The target is a DUF3299 domain-containing protein from Cytophagia. Its binding site spans a pair of strands and several neighboring loops, with a mix of aromatic, aliphatic and charged residues.

Target sequence: MRKLSLIGALLLCAGSILAQGKTDMWESFAKTKFEPKYYEKLGEYLFYPTFPADIKALEGKEITVQGFYVPFAPEDGNYIIISKYPMSQCFFCGGGGPESIAEVNFAKEPRKFQVDDLITVKGKLKLNADNLDHVNFILTDAVLVSK

The starting binder is a 71-residue miniprotein that meets this site with strands and a helix: MRLYVFSGPGRVRDADGNEVDVRAARYFLEDDDGNSYLVAQVALPAGPDEDDETDARIERIADRLRERYLA

This is the structural model for those sequences.
Amino acid sequence: MRKLSLIGALLLCAGSILAQGKTDMWESFAKTKFEPKYYEKLGEYLFYPTFPADIKALEGKEITVQGFYVPFAPEDGNYIIISKYPMSQCFFCGGGGPESIAEVNFAKEPRKFQVDDLITVKGKLKLNADNLDHVNFILTDAVLVSK
Amino acid sequence: MRLYVFSGPGRVRDADGNEVDVRAARYFLEDDDGNSYLVAQVALPAGPDEDDETDARIERIADRLRERYLA
Repeated sequence: MRKLSLIGALLLCAGSILAQGKTDMWESFAKTKFEPKYYEKLGEYLFYPTFPADIKALEGKEITVQGFYVPFAPEDGNYIIISKYPMSQCFFCGGGGPESIAEVNFAKEPRKFQVDDLITVKGKLKLNADNLDHVNFILTDAVLVSK
Repeated sequence: MRLYVFSGPGRVRDADGNEVDVRAARYFLEDDDGNSYLVAQVALPAGPDEDDETDARIERIADRLRERYLA
């Protein structure tokens, strides 16, 4: 009979330990909470984000985010949308929550991307709670770090 | 060009940190080539007998977006 007290089993489940020293911004965004509030411009009750203090402390600061390109930005804009998940699993396909997508406004027009390109961007965080034309998390003055 | 909405079940984290069901609505602008671009997203409160009222709210939002993006 095997004992559940085998010492080695605990260390095998700690895949995140190998990533120590790196902040996964999607995990920070996932701490966002939503509550119904009256949206005065529409006269409707909508779920609004409440950004925790640690996320609000990042507003205006440079952050790095890695995500999948999804093709839902306007054709003539200089911004893109990235997702925590590939397009088939992203928020727009019924996967994840609104915290799993981000808008990226590049400082200079980037190269073209293909659906599900995994890209890393660096830009200043802007938080959006109440402008329906934009997603909740926006990177401004962004640059492509890789690919 | 036309504006359409896709709505269905969604989930958000509430003030207590619990995942809750919502009515998620995503608004797309479709160009003449059939490409779709997100122009708005909302999550509305869900309830047991919500469908007609929630559909009306979704359509009122769509009408305002049509005024903004279409002639």

Nothing here is measured in an experiment; structures and binding outcomes alike are computed predictions. Each design applies its swaps to the working design, the best one so far.

Where does L65G land relative to the starting design? Far below it in predicted binding. Leu65, in the binder's helix, makes no lasting target contact, yet with glycine there the binder cannot be placed reliably. Glycine probably loosens the helix and removes packing that supports the fold.

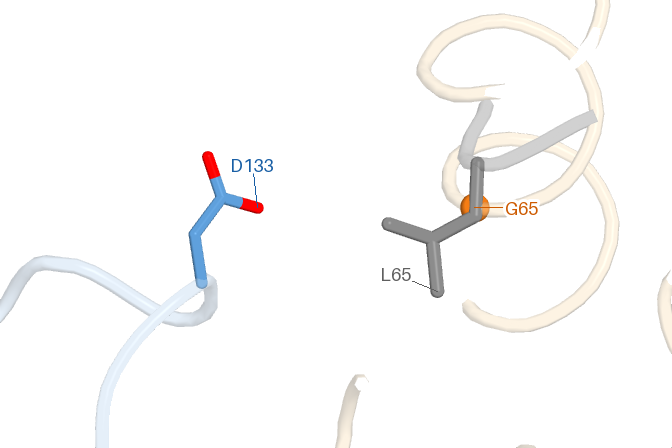
L65G, laid onto the earlier pose near target Asp133, with the old side chain gray, the new one orange and target residues blue. The close-ups each come from a single predicted structure, whose polar contacts are dashed; the text follows the consensus of the predictions, so the two can differ.

Does binding survive R13P intact? No, it is predicted to weaken. Arg13, on the binder's first strand, pairs its backbone with target Phe34, hydrogen-bonds to the backbone of Ala30 and rests against Lys33. The variant has no dependable bound arrangement. Proline lacks an amide hydrogen and fits strands poorly, so it likely disrupts the pairing.

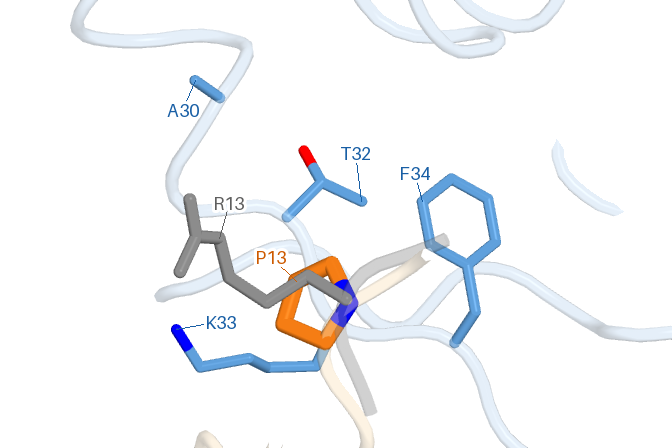
R13P beside target Ala30, Thr32, Lys33 and Phe34.

Would A15Y make a stronger or a weaker candidate? Neither; it seems equivalent in the model. Ala15, in a binder loop, only grazes target Lys33, Phe34 and Glu35. Tyrosine brings a backbone hydrogen bond to Lys33 but no evident advantage, and is not kept.

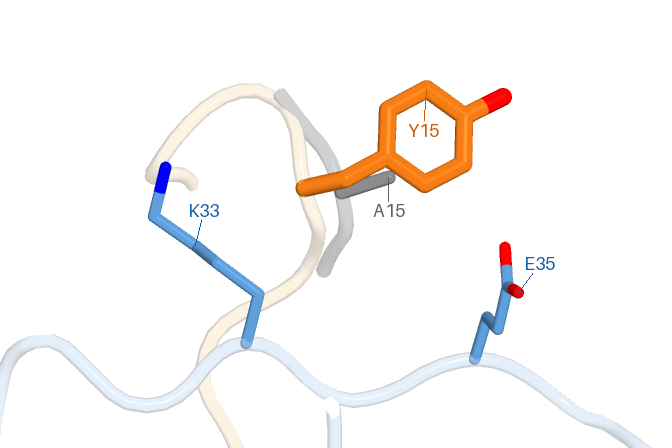
A15Y near target Lys33 and Glu35.

In which direction does A24V/R26P push predicted binding? Upward, and this becomes the working design. On the binder's second strand, Val24 reaches target Phe91, where alanine had no regular partner. Pro26 retains target Phe92, while arginine lay against both rings. Binder Phe28 also gains target Phe92, and binder Leu38 gains Ile81. Nonpolar side chains plausibly suit this aromatic patch, though neither swap can be credited alone.

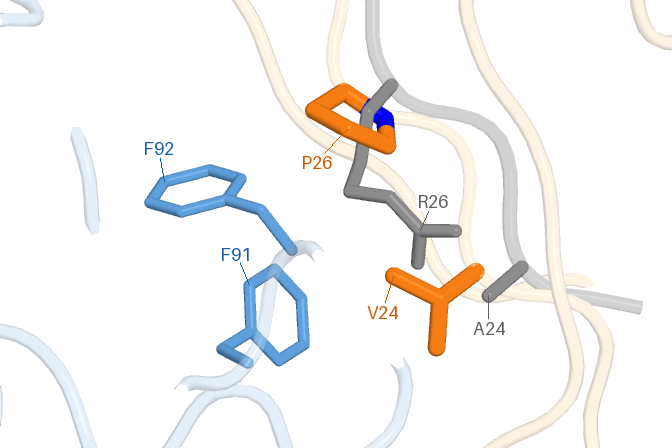
A24V/R26P with target Phe91 and Phe92.

Where does P9R/R68I land relative to the working design? On par, by prediction, so it is set aside. First-strand position 9 brushes target Gly94 either way. In the helix, Ile68 trades arginine's salt bridge with target Asp133 for packing against target Lys41, while binder Val42 loses target Leu132. The salt bridge appears dispensable.

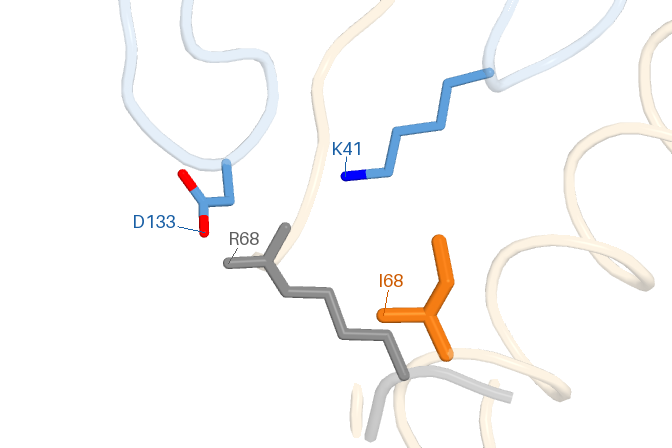
R68I with target Lys41 and Asp133.

Does binding come through Y37L/L38Y intact? No, the model has it weakening. On the binder's third strand, Tyr37 lies against target Ala73 and Pro74, while Leu38 pairs its backbone with target Phe72 and touches Ile81 and Phe92. No trustworthy complex emerges for the variant. Losing the ring at 37 or crowding the site at 38 could be responsible.

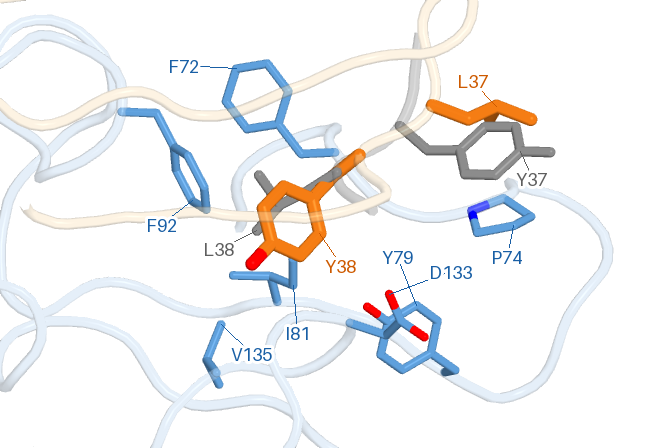
Y37L/L38Y among target Phe72, Pro74, Ile81 and Phe92.

Would Y37N/R57E be a stronger or a weaker candidate? Weaker, the prediction suggests. Asparagine removes the binder ring that covers target Ala73 and Pro74. In the helix, glutamate replaces an arginine lying against target Glu44, which could set up charge repulsion. The variant's placement is uncertain, and either swap may be the cause.

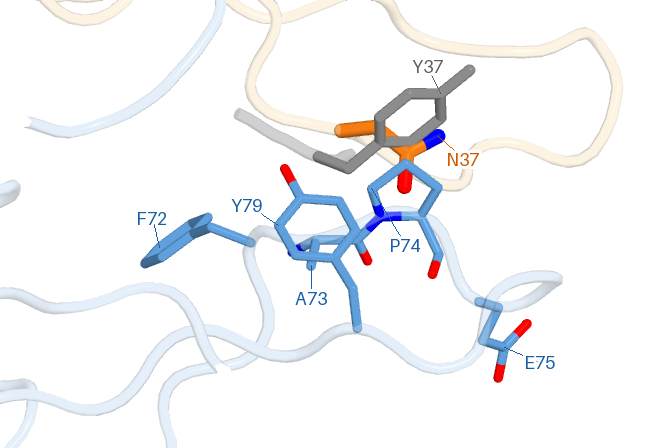
Y37N near target Ala73, Pro74 and Glu75.

Which way does Q41H/R64M push binding? Nowhere; the prediction stays put, as does the working design. Third-strand His41 keeps glutamine's contact with target Phe91 and adds Pro98 and Ile101. In the helix, Met64 still meets target Leu42 but loses arginine's hydrogen bond to the backbone of target Lys41. Binder Val42 also parts from target Leu132. Gains and losses may cancel, or each may matter little.

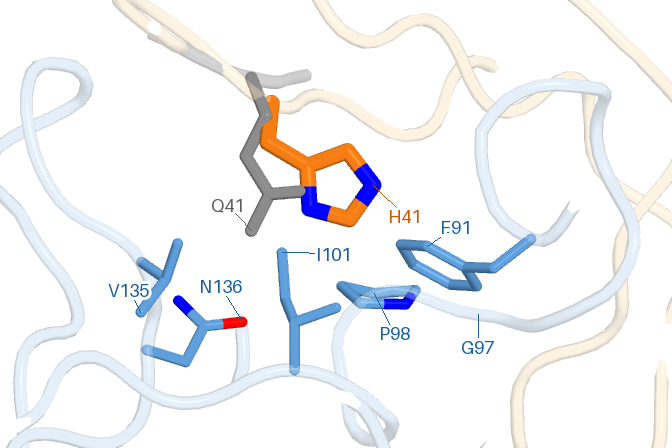
Q41H with target Phe91, Pro98 and Ile101.

Where does L44F land against the working design? Below it in computed binding. Both leucine and phenylalanine at this third-strand position lean on target Leu46, so the larger ring finds no new partner. Elsewhere, binder Tyr69 loses a hydrogen bond to target Asp133. The bulk may shift the fit, but the contacts do not settle the cause.

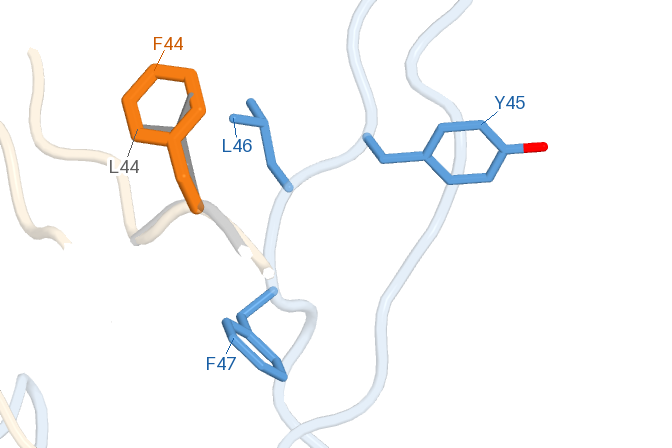
L44F beside target Tyr45, Leu46 and Phe47.

Does binding survive R13P/V42I intact? No, it is expected to weaken. The swaps affect binder Arg13, paired with target Phe34, and third-strand Val42, which sits against target Leu46 and Leu132. The variant cannot be positioned with confidence. Since R13P alone is unfavorable, proline could explain the result, leaving isoleucine's effect unknown.

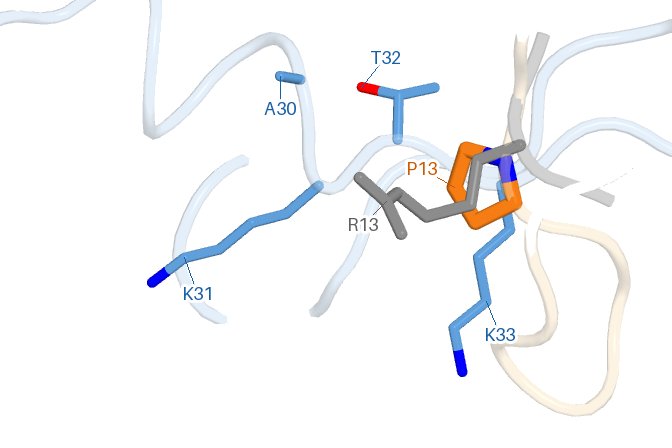
R13P with target Ala30, Lys31, Thr32 and Lys33.

Is G17Q/P45N a stronger or a weaker candidate? Weaker, it seems from the model. On the second strand, Gln17 settles against target Lys33, which glycine only skims. On the third, Asn45 keeps proline's contacts with target Pro36 and Phe47 but loses Tyr45, and binder Val42 loses target Leu132. A polar amide may suit those rings less than proline does, although losing glycine could also strain the binder.

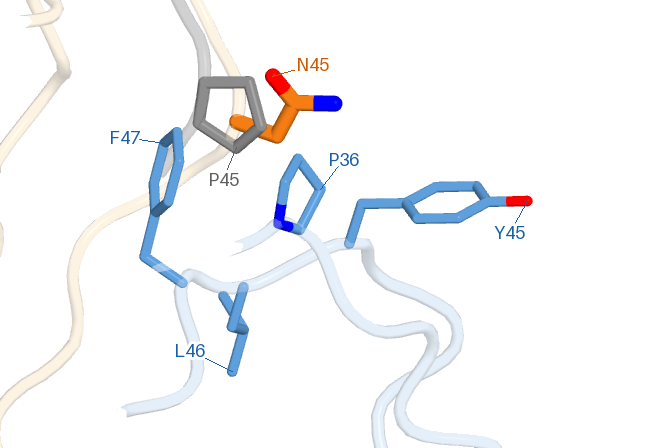
P45N with target Pro36, Tyr45 and Phe47.

In which direction does G10A move predicted binding? Neither way, so glycine stays. First-strand Gly10 has no consistent target contact, and alanine's methyl just reaches target Gly96 and Gly97. Binder Gln41 gains a backbone hydrogen bond with target Leu132, while binder Tyr69 loses its bond to Asp133. There seems to be room for a methyl but little reward.

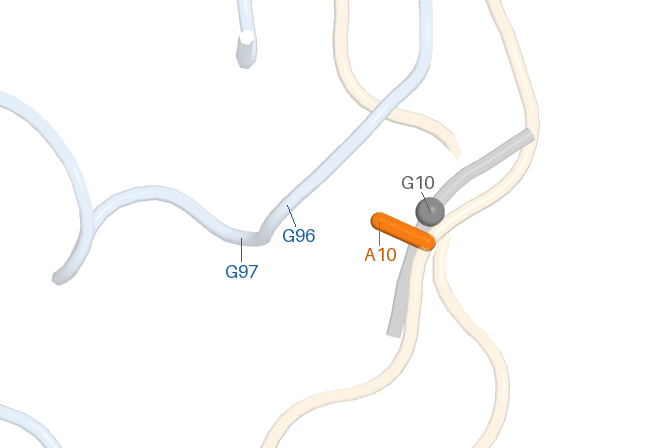
G10A near target Gly96 and Gly97.

Where does Q41F land relative to the working design? Far above it in predicted binding, and the swap is carried forward. On the third strand, glutamine rests only on target Phe91, whereas phenylalanine also covers Gly97, Pro98 and Ile101. Histidine reached much of this patch without a net gain, albeit alongside another swap, which suggests that the ring's hydrophobic character matters as well as its reach.

The surroundings adjust too. Binder Arg11 forms a backbone hydrogen bond with target Gly95, binder Val24 moves from target Phe91 to Phe92, binder Leu38 exchanges target Ile81 for Phe72, and binder Phe28 leaves Phe92.

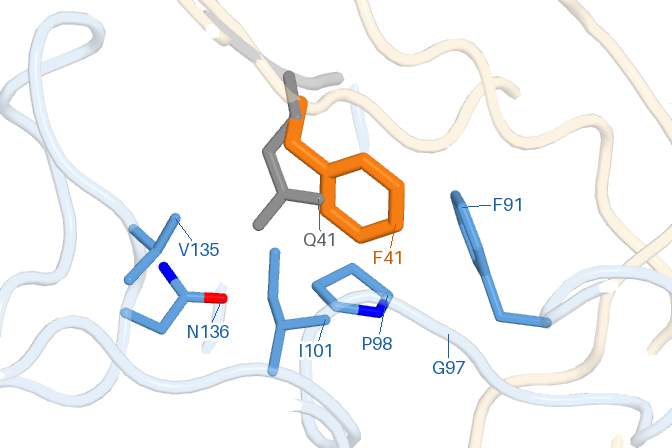
Q41F with target Phe91, Gly97, Pro98 and Ile101.

Does binding survive P26L/A43T intact? Yes, and it is predicted to improve, so both swaps join the working design. Second-strand Leu26 meets target Phe72, where proline met Phe92. Third-strand Thr43 preserves alanine's backbone pairing with target Phe47 and its packing against Phe47 and Pro98. Both new residues suit strands better than their predecessors, which may help, but their contributions cannot be separated.

Elsewhere, binder Phe6 gains target Phe72, binder Phe41 pairs its backbone with target Leu132, and binder Arg11 switches from target Gly95 to Gly96. Binder Arg13 and Tyr37 let go of target Ala30 and Ala73, respectively.

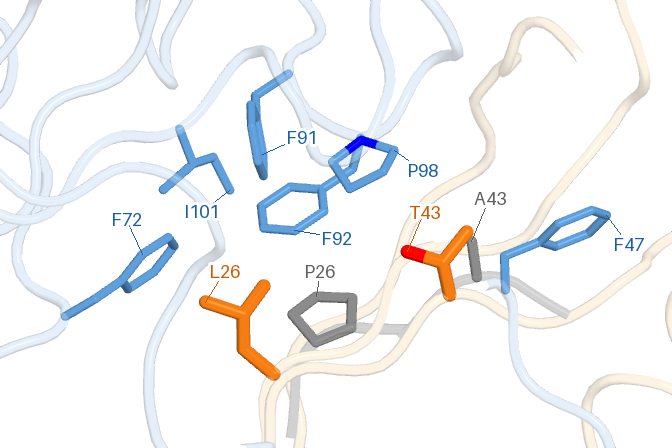
P26L/A43T with target Phe47, Phe72, Phe92 and Pro98.

Would V12G be a stronger or a weaker candidate? Weaker, by prediction. First-strand Val12 nestles among target Phe34, Phe47 and Pro98, and glycine holds none of them. Binder Arg13 regains its hydrogen bond to target Ala30, but that apparently cannot replace the lost hydrophobic packing.

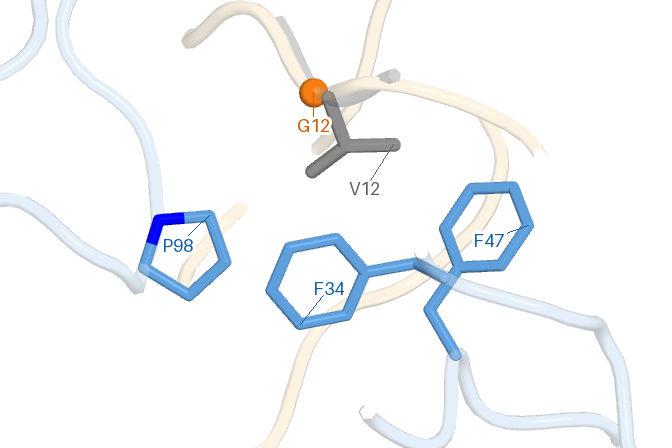
V12G with target Phe34, Phe47 and Pro98.

In which direction does F41Q/T43A push computed binding? Downward, so the working design stands. Binder Phe41 now lies against target Pro98, His134 and Val135 and pairs with Leu132; glutamine keeps only Pro98. Ala43 makes the same contacts as threonine. Binder Phe6 loses target Phe72, and new contacts from binder Leu26, Leu38 and Arg68 to target Phe91, Phe72 and Asp133, respectively, do not compensate. Given the effect of Q41F alone, the missing ring is the likelier cause.

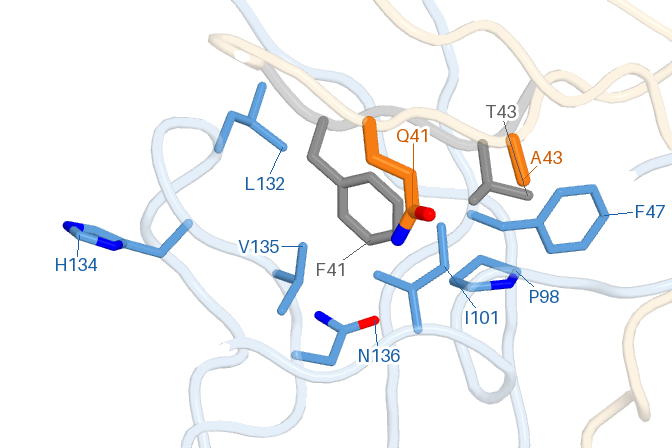
F41Q/T43A with target Phe47, Pro98, Leu132, His134 and Val135.

The best design overall carries A24V/R26L/Q41F/A43T and is predicted to bind far better than the start, with a confidently modelled interface.

Final sequence: MRLYVFSGPGRVRDADGNEVDVRVALYFLEDDDGNSYLVAFVTLPAGPDEDDETDARIERIADRLRERYLA

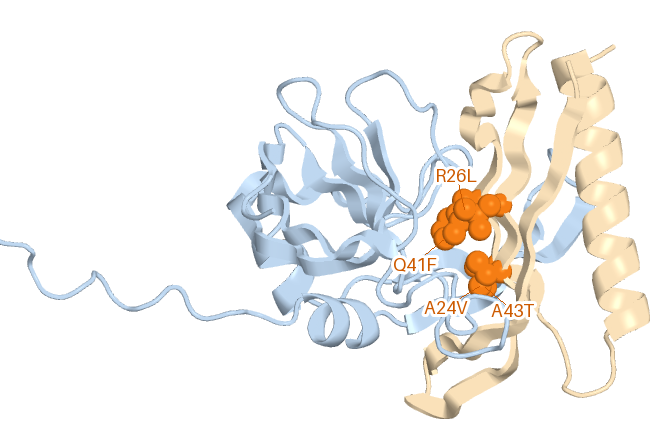
The final complex, with the target pale blue, the binder pale orange and side chains that differ from the start as orange spheres.

Against this target, the predictions favor binder strands that pair with the backbone of target Phe34, Phe47, Gly96 and Leu132 while covering nearby nonpolar surfaces. The clearest preferences in the binder are a hydrophobic ring at 41 and a nonpolar side chain such as valine at 12, both touching target Pro98. Evidence from paired swaps also supports binder Val24, Leu26 against target Phe72, and Thr43 against target Phe47, along with keeping binder Tyr37, Leu38, Pro45 and the Arg57 that faces target Glu44.

The predictions disfavor proline at binder position 13, glycine at 12 or within the helix at 65, and phenylalanine in place of Leu44. Binder positions 9, 10, 15, 64 and 68 tolerate the swaps tried, with no predicted gain.